# Antibody variants against a pyridoxamine 5'-phosphate oxidase-like protein

The target is a pyridoxamine 5'-phosphate oxidase-like protein: MQEVLKFLTENPTFYIATVEGNKPRVRPFGFVMEYEGKLWFCTNNQKNVYKQLRENPYFEICTASPDGRWIRLRGKAVFNSTPAAKAKALEVMPSLRKMYSVDDGIFEVFYVEDGEATFCSLTGESKTIKF

The starting antibody Fv, numbered sequentially along each chain: VH: QVQLVQSGAEVKKPGASVKVSCKASGYSSEDTMINWMRQAPGQGLEWMGWIALDYGLKKYADKFQGRVTFTLDTSISTAYMELSRLRSDDTAVYYCARADFLTFANDYWGQGTLVTVSS VL: DVVMTQSPLSLPVTLGQPASISCRSSQSLLTRYPNTLLHWYLQKPGQSPQLLIYKVSNRFSGVPDRFSGSGSGTDFTLKISRVEAEDVGVYYCMQAMYKPETFGQGTKLEIK

Predicted complex (target, then binder):
């Protein structure tokens, strides 16, 4: 899990794929944190990505580093927007306070369940970790 | 091509209201917002707040809270800024600009709308 | 509010010479990874502002490579390696880390 956190933190524009019916959808994300031993992301319950993950919680994240390596992280999104988890997210990324507060009824956080990350490179080598 | 087109110049009396439109054309993504700024004659830029283009979430700078209202017509990708109880020191060029929620950088700006408040 | 202080406020430069503009924030914009929301804009005479540099050092599309940004924490710099006539205008730094978003007072670049 720490390798995943490090890669996403060092490449902070990463893309999350979700499903709408039987069609893929993708958009950029910029927030990740470790909290209570889990990997967390955030969103807004007014967004299509939130609605899509509520209907089908399976996702995949991809991003690449400048040196030609990339990650594929898949798992199940578990929304658990407790005041403590939301407060931690706002502390980790203060710019989120421009949009969200703990009690706004809009801000949502989720952690990864059954996570599987594959690290790839142009040489064809790959490494998979599960968490 | 992304383009932001604002409504024309306005002359208002103290106590009146003004409503400025900002139409985004070309492309508008679901993770974007319209920022509103103003620039008094010979002065720098002042942020007033933003409104999300796809779902209407908005934030106001505290200085303008209670006098400014942002609205959105999502069917035509047009944002509106209404400033009430105008004073002479509200005389400024008002700008809209597009930004995204990852960078908050204003990548495309409207042409500006001069609002003159005089008795 | 985060106060952004630019130096100098007036910058006369000879064509072809380098220029440097300093921007200092009243509190740190440092984050745990490369996501400092510090941006630079140019407002040419009679025009709207235009984005030059976002997130400290990233040139916006179409901006010449003679423009570069650097800095961390509270201290940031915009550099022009070789000033051209089209670079005349007022340069603003802006922080978007904290509400309200705030601009520096501007640096007027002129050809002397």
């Amino acid at each position: 899990m720490q390798e995943v956190l490090k890669f996403l933190t060092e490449n902070p524009t990463f893309y999350i794929a979700t499903v709408e019916g039987n069609k893929p959808r993708v958009r950029p994300f910029g927030f990740v944190m470790e909290y209570e031993g889990k990997l967390w992301f955030c969103t807004n319950n007014q967004k299509n990505v939130y609605k899509q993950l509520r209907e089908n919680p399976y996702f995949e994240i991809c991003t690449a580093s400048p040196d030609g390596r990339w990650i594929r992280l898949r798992g199940k999104a578990v929304f658990n927007s407790t005041p403590a988890a939301k407060a931690k997210a706002l502390e980790v990324m203060p710019s989120l306070r421009k949009m969200y507060s703990v009690d706004d009824g809009i801000f949502e956080v989720f952690y990864v369940e059954d996570g599987e990350a594959t690290f790839c490179s142009l040489t064809g080598e790959s490494k998979t970790i599960k968490f | 091509q992304v383009q932001l087109v604002q409504s024309g110049a306005e002359v208002k009396k103290p106590g009146a209201s003004v409503k400025v439109s900002c139409k985004a054309s070309g492309y508008s993504s679901e993770d974007t917002m319209i920022n509103w700024m103003r620039q008094a004659p010979g002065q720098g830029l002042e942020w007033m707040g933003w409104i999300a283009l796809d779902y209407g979430l908005k934030k106001y700078a505290d200085k303008f809270q209670g006098r400014v209202t942002f609205t959105l017509d999502t069917s035509i990708s047009t944002a509106y800024m209404e400033l009430s109880r105008l004073r002479s020191d509200d005389t400024a060029v008002y700008y809209c600009a597009r930004a995204d929620f990852l960078t908050f950088a204003n990548d495309y700006w409207g042409q500006g709308t001069l609002v003159t408040v005089s008795s | 509010d985060v106060v952004m202080t630019q130096s100098p406020l007036s910058l006369p430069v000879t064509l072809g010479q380098p220029a440097s503009i300093s921007c200092r924030s009243s509190q740190s914009l440092l984050t745990r990874y490369p996501n400092t929301l510090l941006h630079w804009y140019l407002q040419k005479p009679g025009q709207s502002p235009q984005l030059l540099i976002y997130k400290v050092s990233n040139r916006f599309s179409g901006v010449p490579d003679r423009f570069s940004g650097s800095g961390s924490g509270t201290d940031f710099t915009l550099k022009i390696s070789r000033v051209e006539a089209e670079d005349v205008g007022v340069y603003y730094c802006m922080q978007a880390m904290y509400k309200p978003e705030t601009f520096g007072q501007g640096t007027k670049l002129e050809i002397k």

All structures and binding changes here are computed by a model, not measured.

## The light chain loops and heavy CDR-H2

The first variant is light E101→Q, and computed binding goes down sharply from the starting baseline. In CDR-L3, light E101 lies against target K98 and forms a salt bridge with it. Glutamine is about the same size but neutral, so the lost charge is the likely cause, though the variant has no reliable structure to inspect.

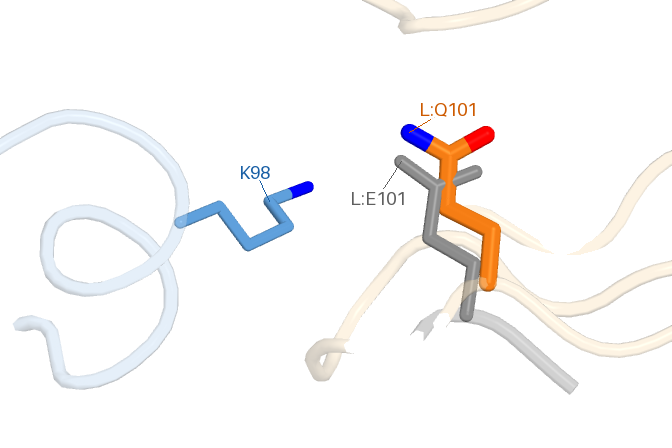
Light E101→Q beside target K98, with the old side chain in gray, the new one in orange and the target in blue. Only one of the repeated predictions is pictured each time, with dashes for its possible hydrogen bonds; the discussion ignores those that don't recur across predictions.

Light R32→K with light L37→Y is predicted to destabilize the complex. In the baseline's CDR-L1, light R32 rests on target V92, while light L37 only grazes target S95. The model cannot place this variant with confidence, so either the shorter cation or the bulkier ring could be responsible.

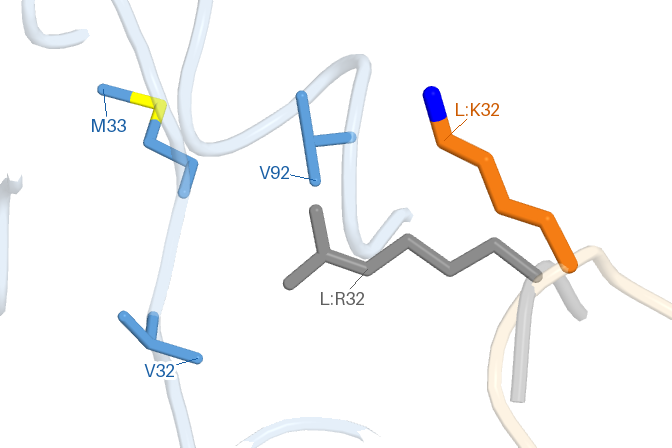
Light R32→K near target V32, M33 and V92.

With heavy Y55→F and light Y33→F, predicted affinity decreases. Heavy Y55 hydrogen-bonds to target N44 and lies along Q46 and K47, while light Y33 sits against target T9 and M93. Each edit removes a hydroxyl. Losing the bond to target N44 could matter, but the edits are paired and the new binding geometry is uncertain.

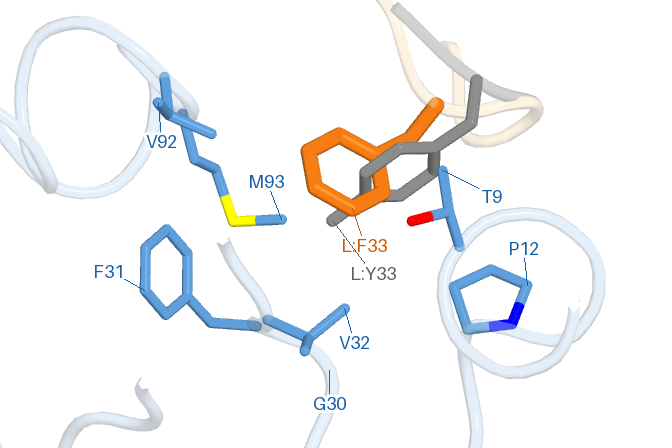
Light Y33→F among target residues including T9, V32, V92 and M93.

## The heavy chain at target M99 and P28

Heavy L57→Q with heavy D100→F is predicted to stabilize the complex. Heavy L57 only brushes the target, whereas glutamine hydrogen-bonds to the backbone of target M99. In CDR-H3, heavy D100 has no lasting contact, whereas phenylalanine settles against target P28, a proline whose ring suits an aromatic partner. Either gain could explain the result, which comes despite light Y98 loosening from target P94. Both edits enter the baseline.

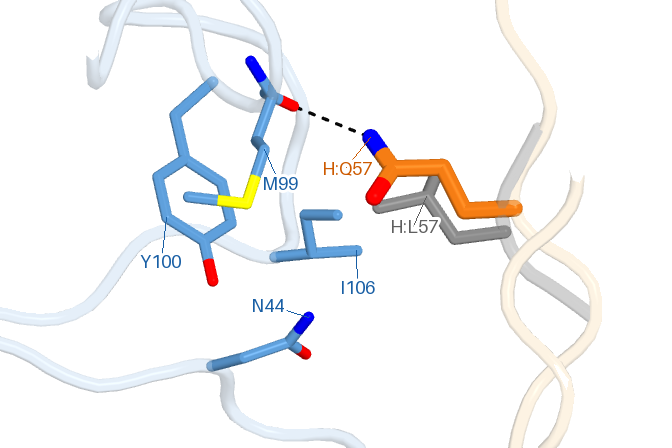
Heavy L57→Q with target N44, M99, Y100 and I106.

## Around the rim and target N44

Light P34→L and light Y98→Q together bring computed binding down. Light P34 sits against target T9, but leucine merely skims target E10 and P12. Light Y98 has faint contacts with target P94 and K98, and glutamine keeps only the latter. The proline's packing is the clearer loss, though this pair cannot establish it as the cause.

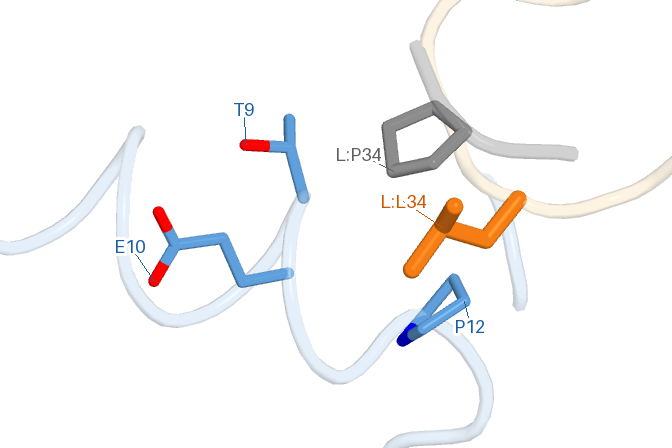
Light P34→L beside target T9, E10 and P12.

Heavy E30→L leaves predicted affinity about the same. This CDR-H1 glutamate hardly reaches target N48, and leucine finds no steady partner. The model also drops the salt bridge from heavy D31 to target K47 and the packing of heavy F101 on target M99, with no evident net cost. The baseline keeps glutamate.

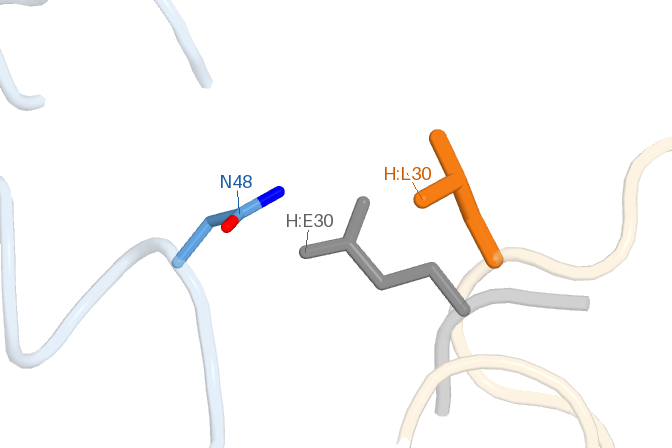
Heavy E30→L near target N48.

Combining heavy N106→S with light K99→F makes no real difference to computed binding. Neither residue at heavy 106 engages the target consistently, and both residues at light 99 only graze target K98. The pair is not carried forward.

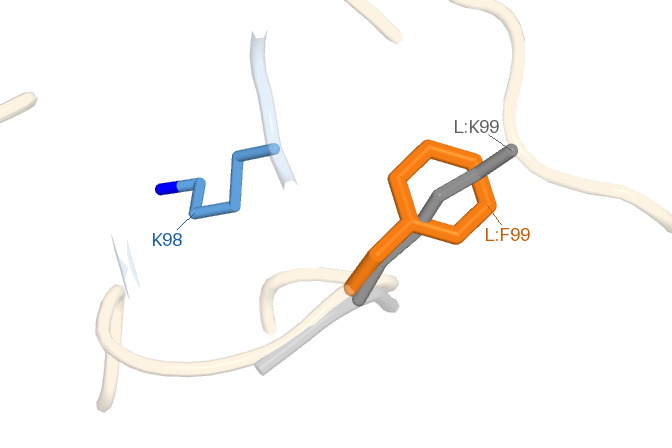
Light K99→F next to target K98.

For heavy Y55→L with light Y98→V, predicted affinity decreases. Leucine cannot supply the hydrogen bond from heavy Y55 to target N44, and valine shortens a side chain already at the limit of its reach to target P94 and K98. With no trustworthy model of the complex, both explanations remain tentative.

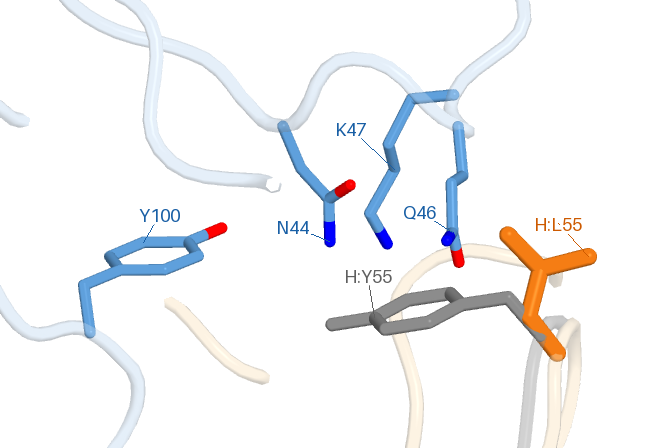
Heavy Y55→L with target N44, Q46, K47 and Y100.

Light K99→F on its own sends computed binding up and joins the baseline. The contacts do not explain why, since phenylalanine touches target K98 as faintly as lysine does. Removing a positive charge near that target lysine may ease repulsion. The same edit gives no gain alongside heavy N106→S, which suggests that the serine cancels the benefit.

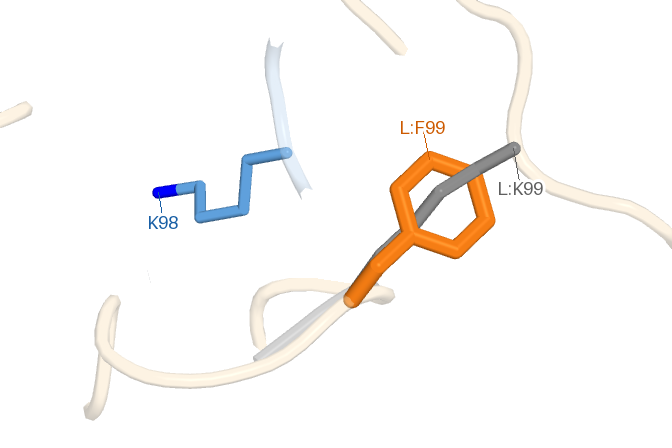
Light K99→F and the neighboring target K98.

## The contacts of CDR-H2 and its partner loops

Heavy Q57→V with light Y33→L is predicted to destabilize the complex. Valine gives up the hydrogen bond to the backbone of target M99 and only brushes target I106. Leucine at light 33 still packs against target T9 and V92 and adds M93, but loses the tyrosine's bond to the backbone of target V32.

New contacts from light T31 to target P94 and from light R32 to target E91, the latter a salt bridge, do not compensate. Both edits remove a polar group bonded to target backbone, a plausible source of the loss.

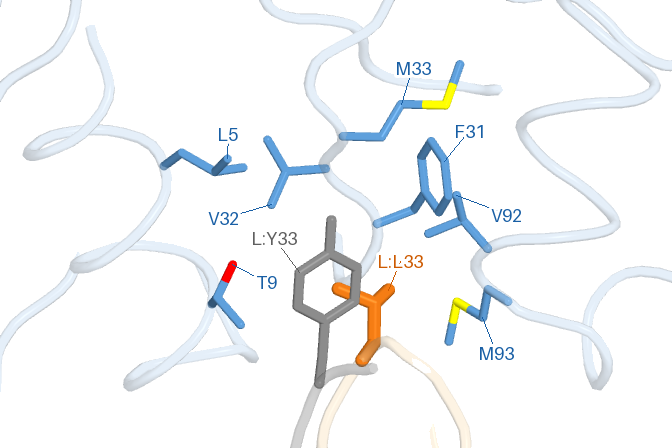
Light Y33→L among target residues including T9, V32, V92 and M93.

With heavy Y55→T and light E101→D, predicted affinity increases greatly, and this becomes the baseline. Threonine stays against target Q46 but gives up the hydrogen bond and packing with target N44. Aspartate keeps the salt bridge to target K98 without the glutamate's packing.

The gains appear elsewhere: heavy D54 forms a salt bridge with target K47, heavy Q57 meets target I106, and light R32 rests on target V92. The shorter side chains may let the surrounding loops seat better, though neither edit can take the credit alone.

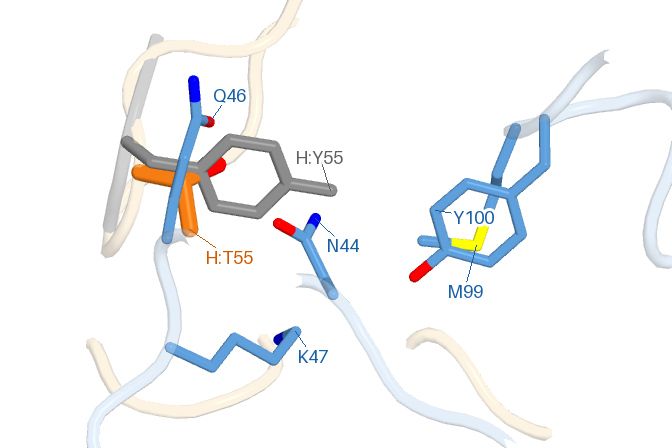
Heavy Y55→T with target N44, Q46, K47, M99 and Y100.

After the single edit heavy W50→L, computed binding goes down. Tryptophan lies against target M99, while leucine contacts target K98 instead, as heavy K59 now does too. A broad aromatic face suits methionine's flexible, sulfur-containing side chain, and the new contacts apparently do not replace it.

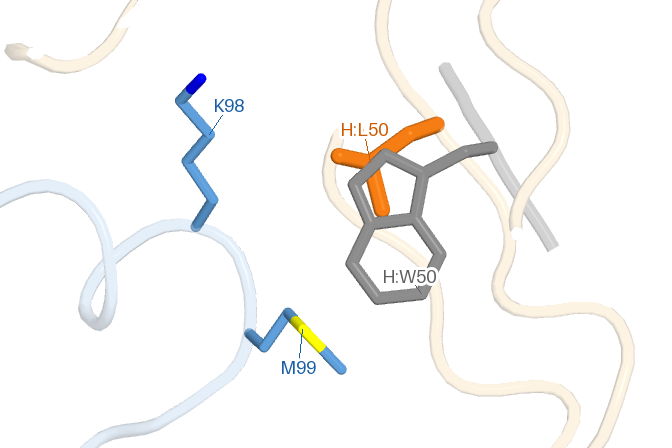
Heavy W50→L beside target K98 and M99.

Heavy T55→Y with heavy F100→E is predicted to destabilize the complex severely. Tyrosine recovers its hydrogen bond to target N44, but glutamate abandons target P28. The salt bridge from heavy D54 to target K47 also disappears, as does the packing of light P34 on target P12.

That bridge arrives with threonine at heavy 55 and leaves with it, hinting that the large ring interferes. At heavy 100, glutamate, like aspartate before it, finds no stable partner. Either edit could contribute.

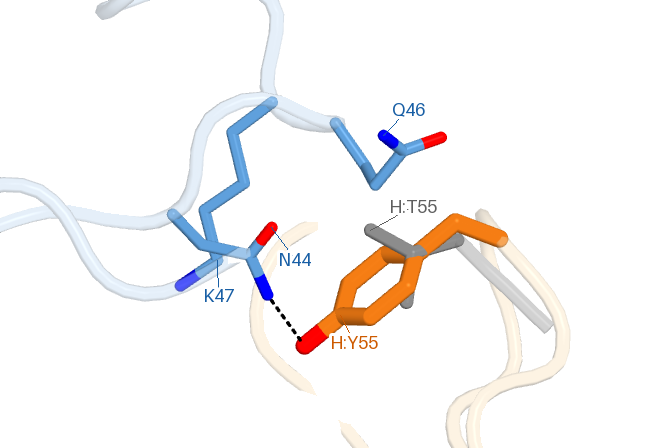
Heavy T55→Y near target N44, Q46 and K47.

## CDR-L1, CDR-H3 and the CDR-H1 edge

Light P34→T decreases predicted affinity. In this baseline the proline nestles against target P12, whereas threonine only skims target T9, E10 and P12. Light R32 also leaves target V92, and heavy F100 leaves target P28. Such scattered losses suggest that proline's rigid backbone helps position the loop, consistent with the earlier variant carrying leucine here.

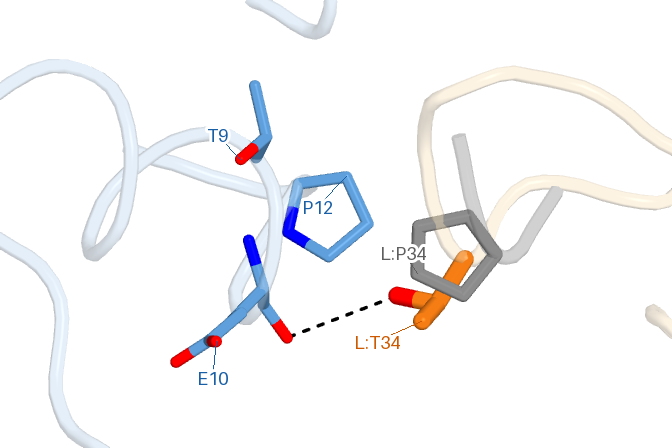
Light P34→T beside target T9, E10 and P12.

Pairing heavy F104→D with light R32→W drives computed binding far down. Heavy F104 covers target K98 and M99, and aspartate trades that for a salt bridge to K98. Tryptophan at light 32 keeps target V92 and adds T9, but light Y33 loses target V92 and heavy K59 loses target M99. An extra charge pair may be a poor substitute for aromatic packing, and the tryptophan may also crowd its neighbor.

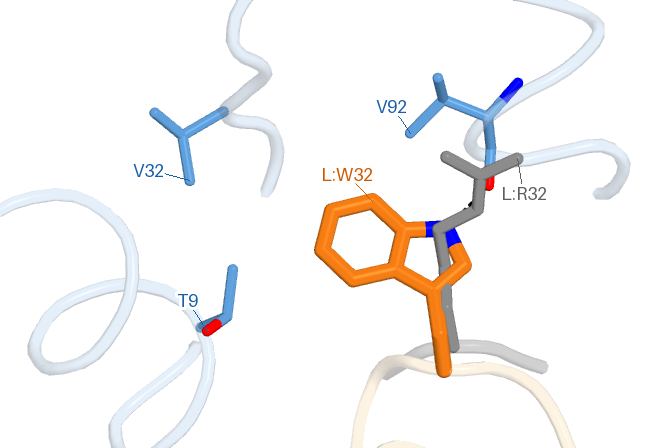
Light R32→W with target T9, V32 and V92.

With heavy E30→D, predicted affinity is essentially unchanged, and the baseline stays. The glutamate's marginal contact with target N48 fades with the shorter acid. Like leucine here, aspartate suggests that this position contributes little.

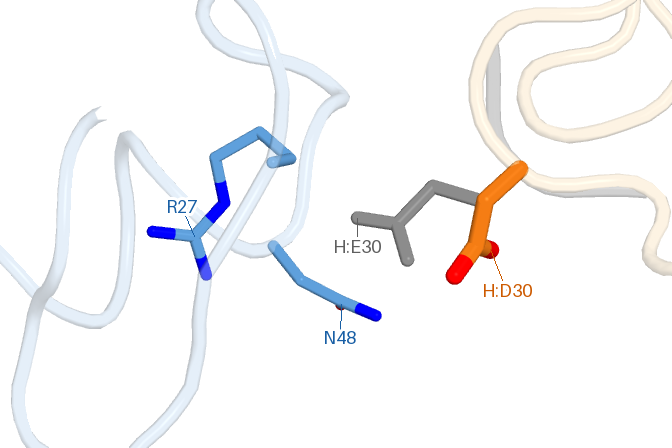
Heavy E30→D near target R27 and N48.

## The whole interface

The best design of the series is: VH: QVQLVQSGAEVKKPGASVKVSCKASGYSSEDTMINWMRQAPGQGLEWMGWIALDTGQKKYADKFQGRVTFTLDTSISTAYMELSRLRSDDTAVYYCARAFFLTFANDYWGQGTLVTVSS VL: DVVMTQSPLSLPVTLGQPASISCRSSQSLLTRYPNTLLHWYLQKPGQSPQLLIYKVSNRFSGVPDRFSGSGSGTDFTLKISRVEAEDVGVYYCMQAMYFPDTFGQGTKLEIK

It carries heavy Y55→T, L57→Q and D100→F, plus light K99→F and E101→D. Its computed binding is far above that of the start, and its interface is modelled with confidence.

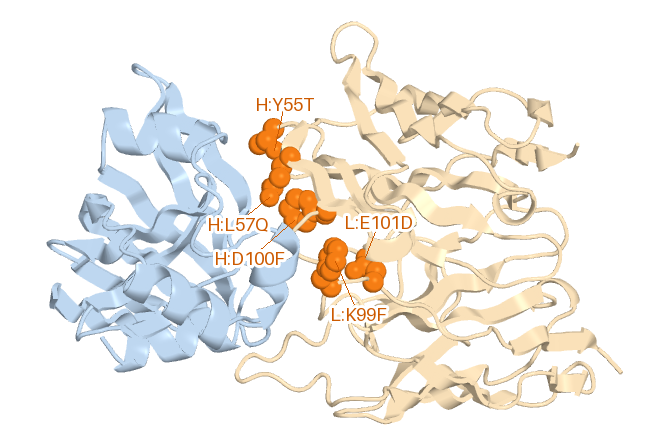
The final complex, with the target in pale blue, the antibody in pale orange and the side chains that differ from the start as orange spheres.

The predictions favor a binder built around target K98 and M99. Aromatic rings at heavy W50, F101 and F104 gather on the methionine. The lysine takes a backbone hydrogen bond from light A96 and a salt bridge from an acid at light 101, with phenylalanine preferred over lysine at light 99. Target P28 is met by nonpolar heavy F100 and L102.

On the polar patch of target N44, Q46 and K47, the favored arrangement has a small threonine at heavy 55 and acids at heavy 31 and 54 paired with the lysine. Heavy Q57 hydrogen-bonds to both target N44 and the M99 backbone. In CDR-L1, the model favors light R32 against target V92, light Y33 bonded to the backbone of target V32, and light P34 against target P12.

The predictions argue most directly against neutralizing light 101, shrinking heavy W50 or replacing light P34. Paired edits also caution against acids at heavy 100 and 104, and against nonpolar replacements for heavy Q57 and light Y33. Heavy 30 appears tolerant of change.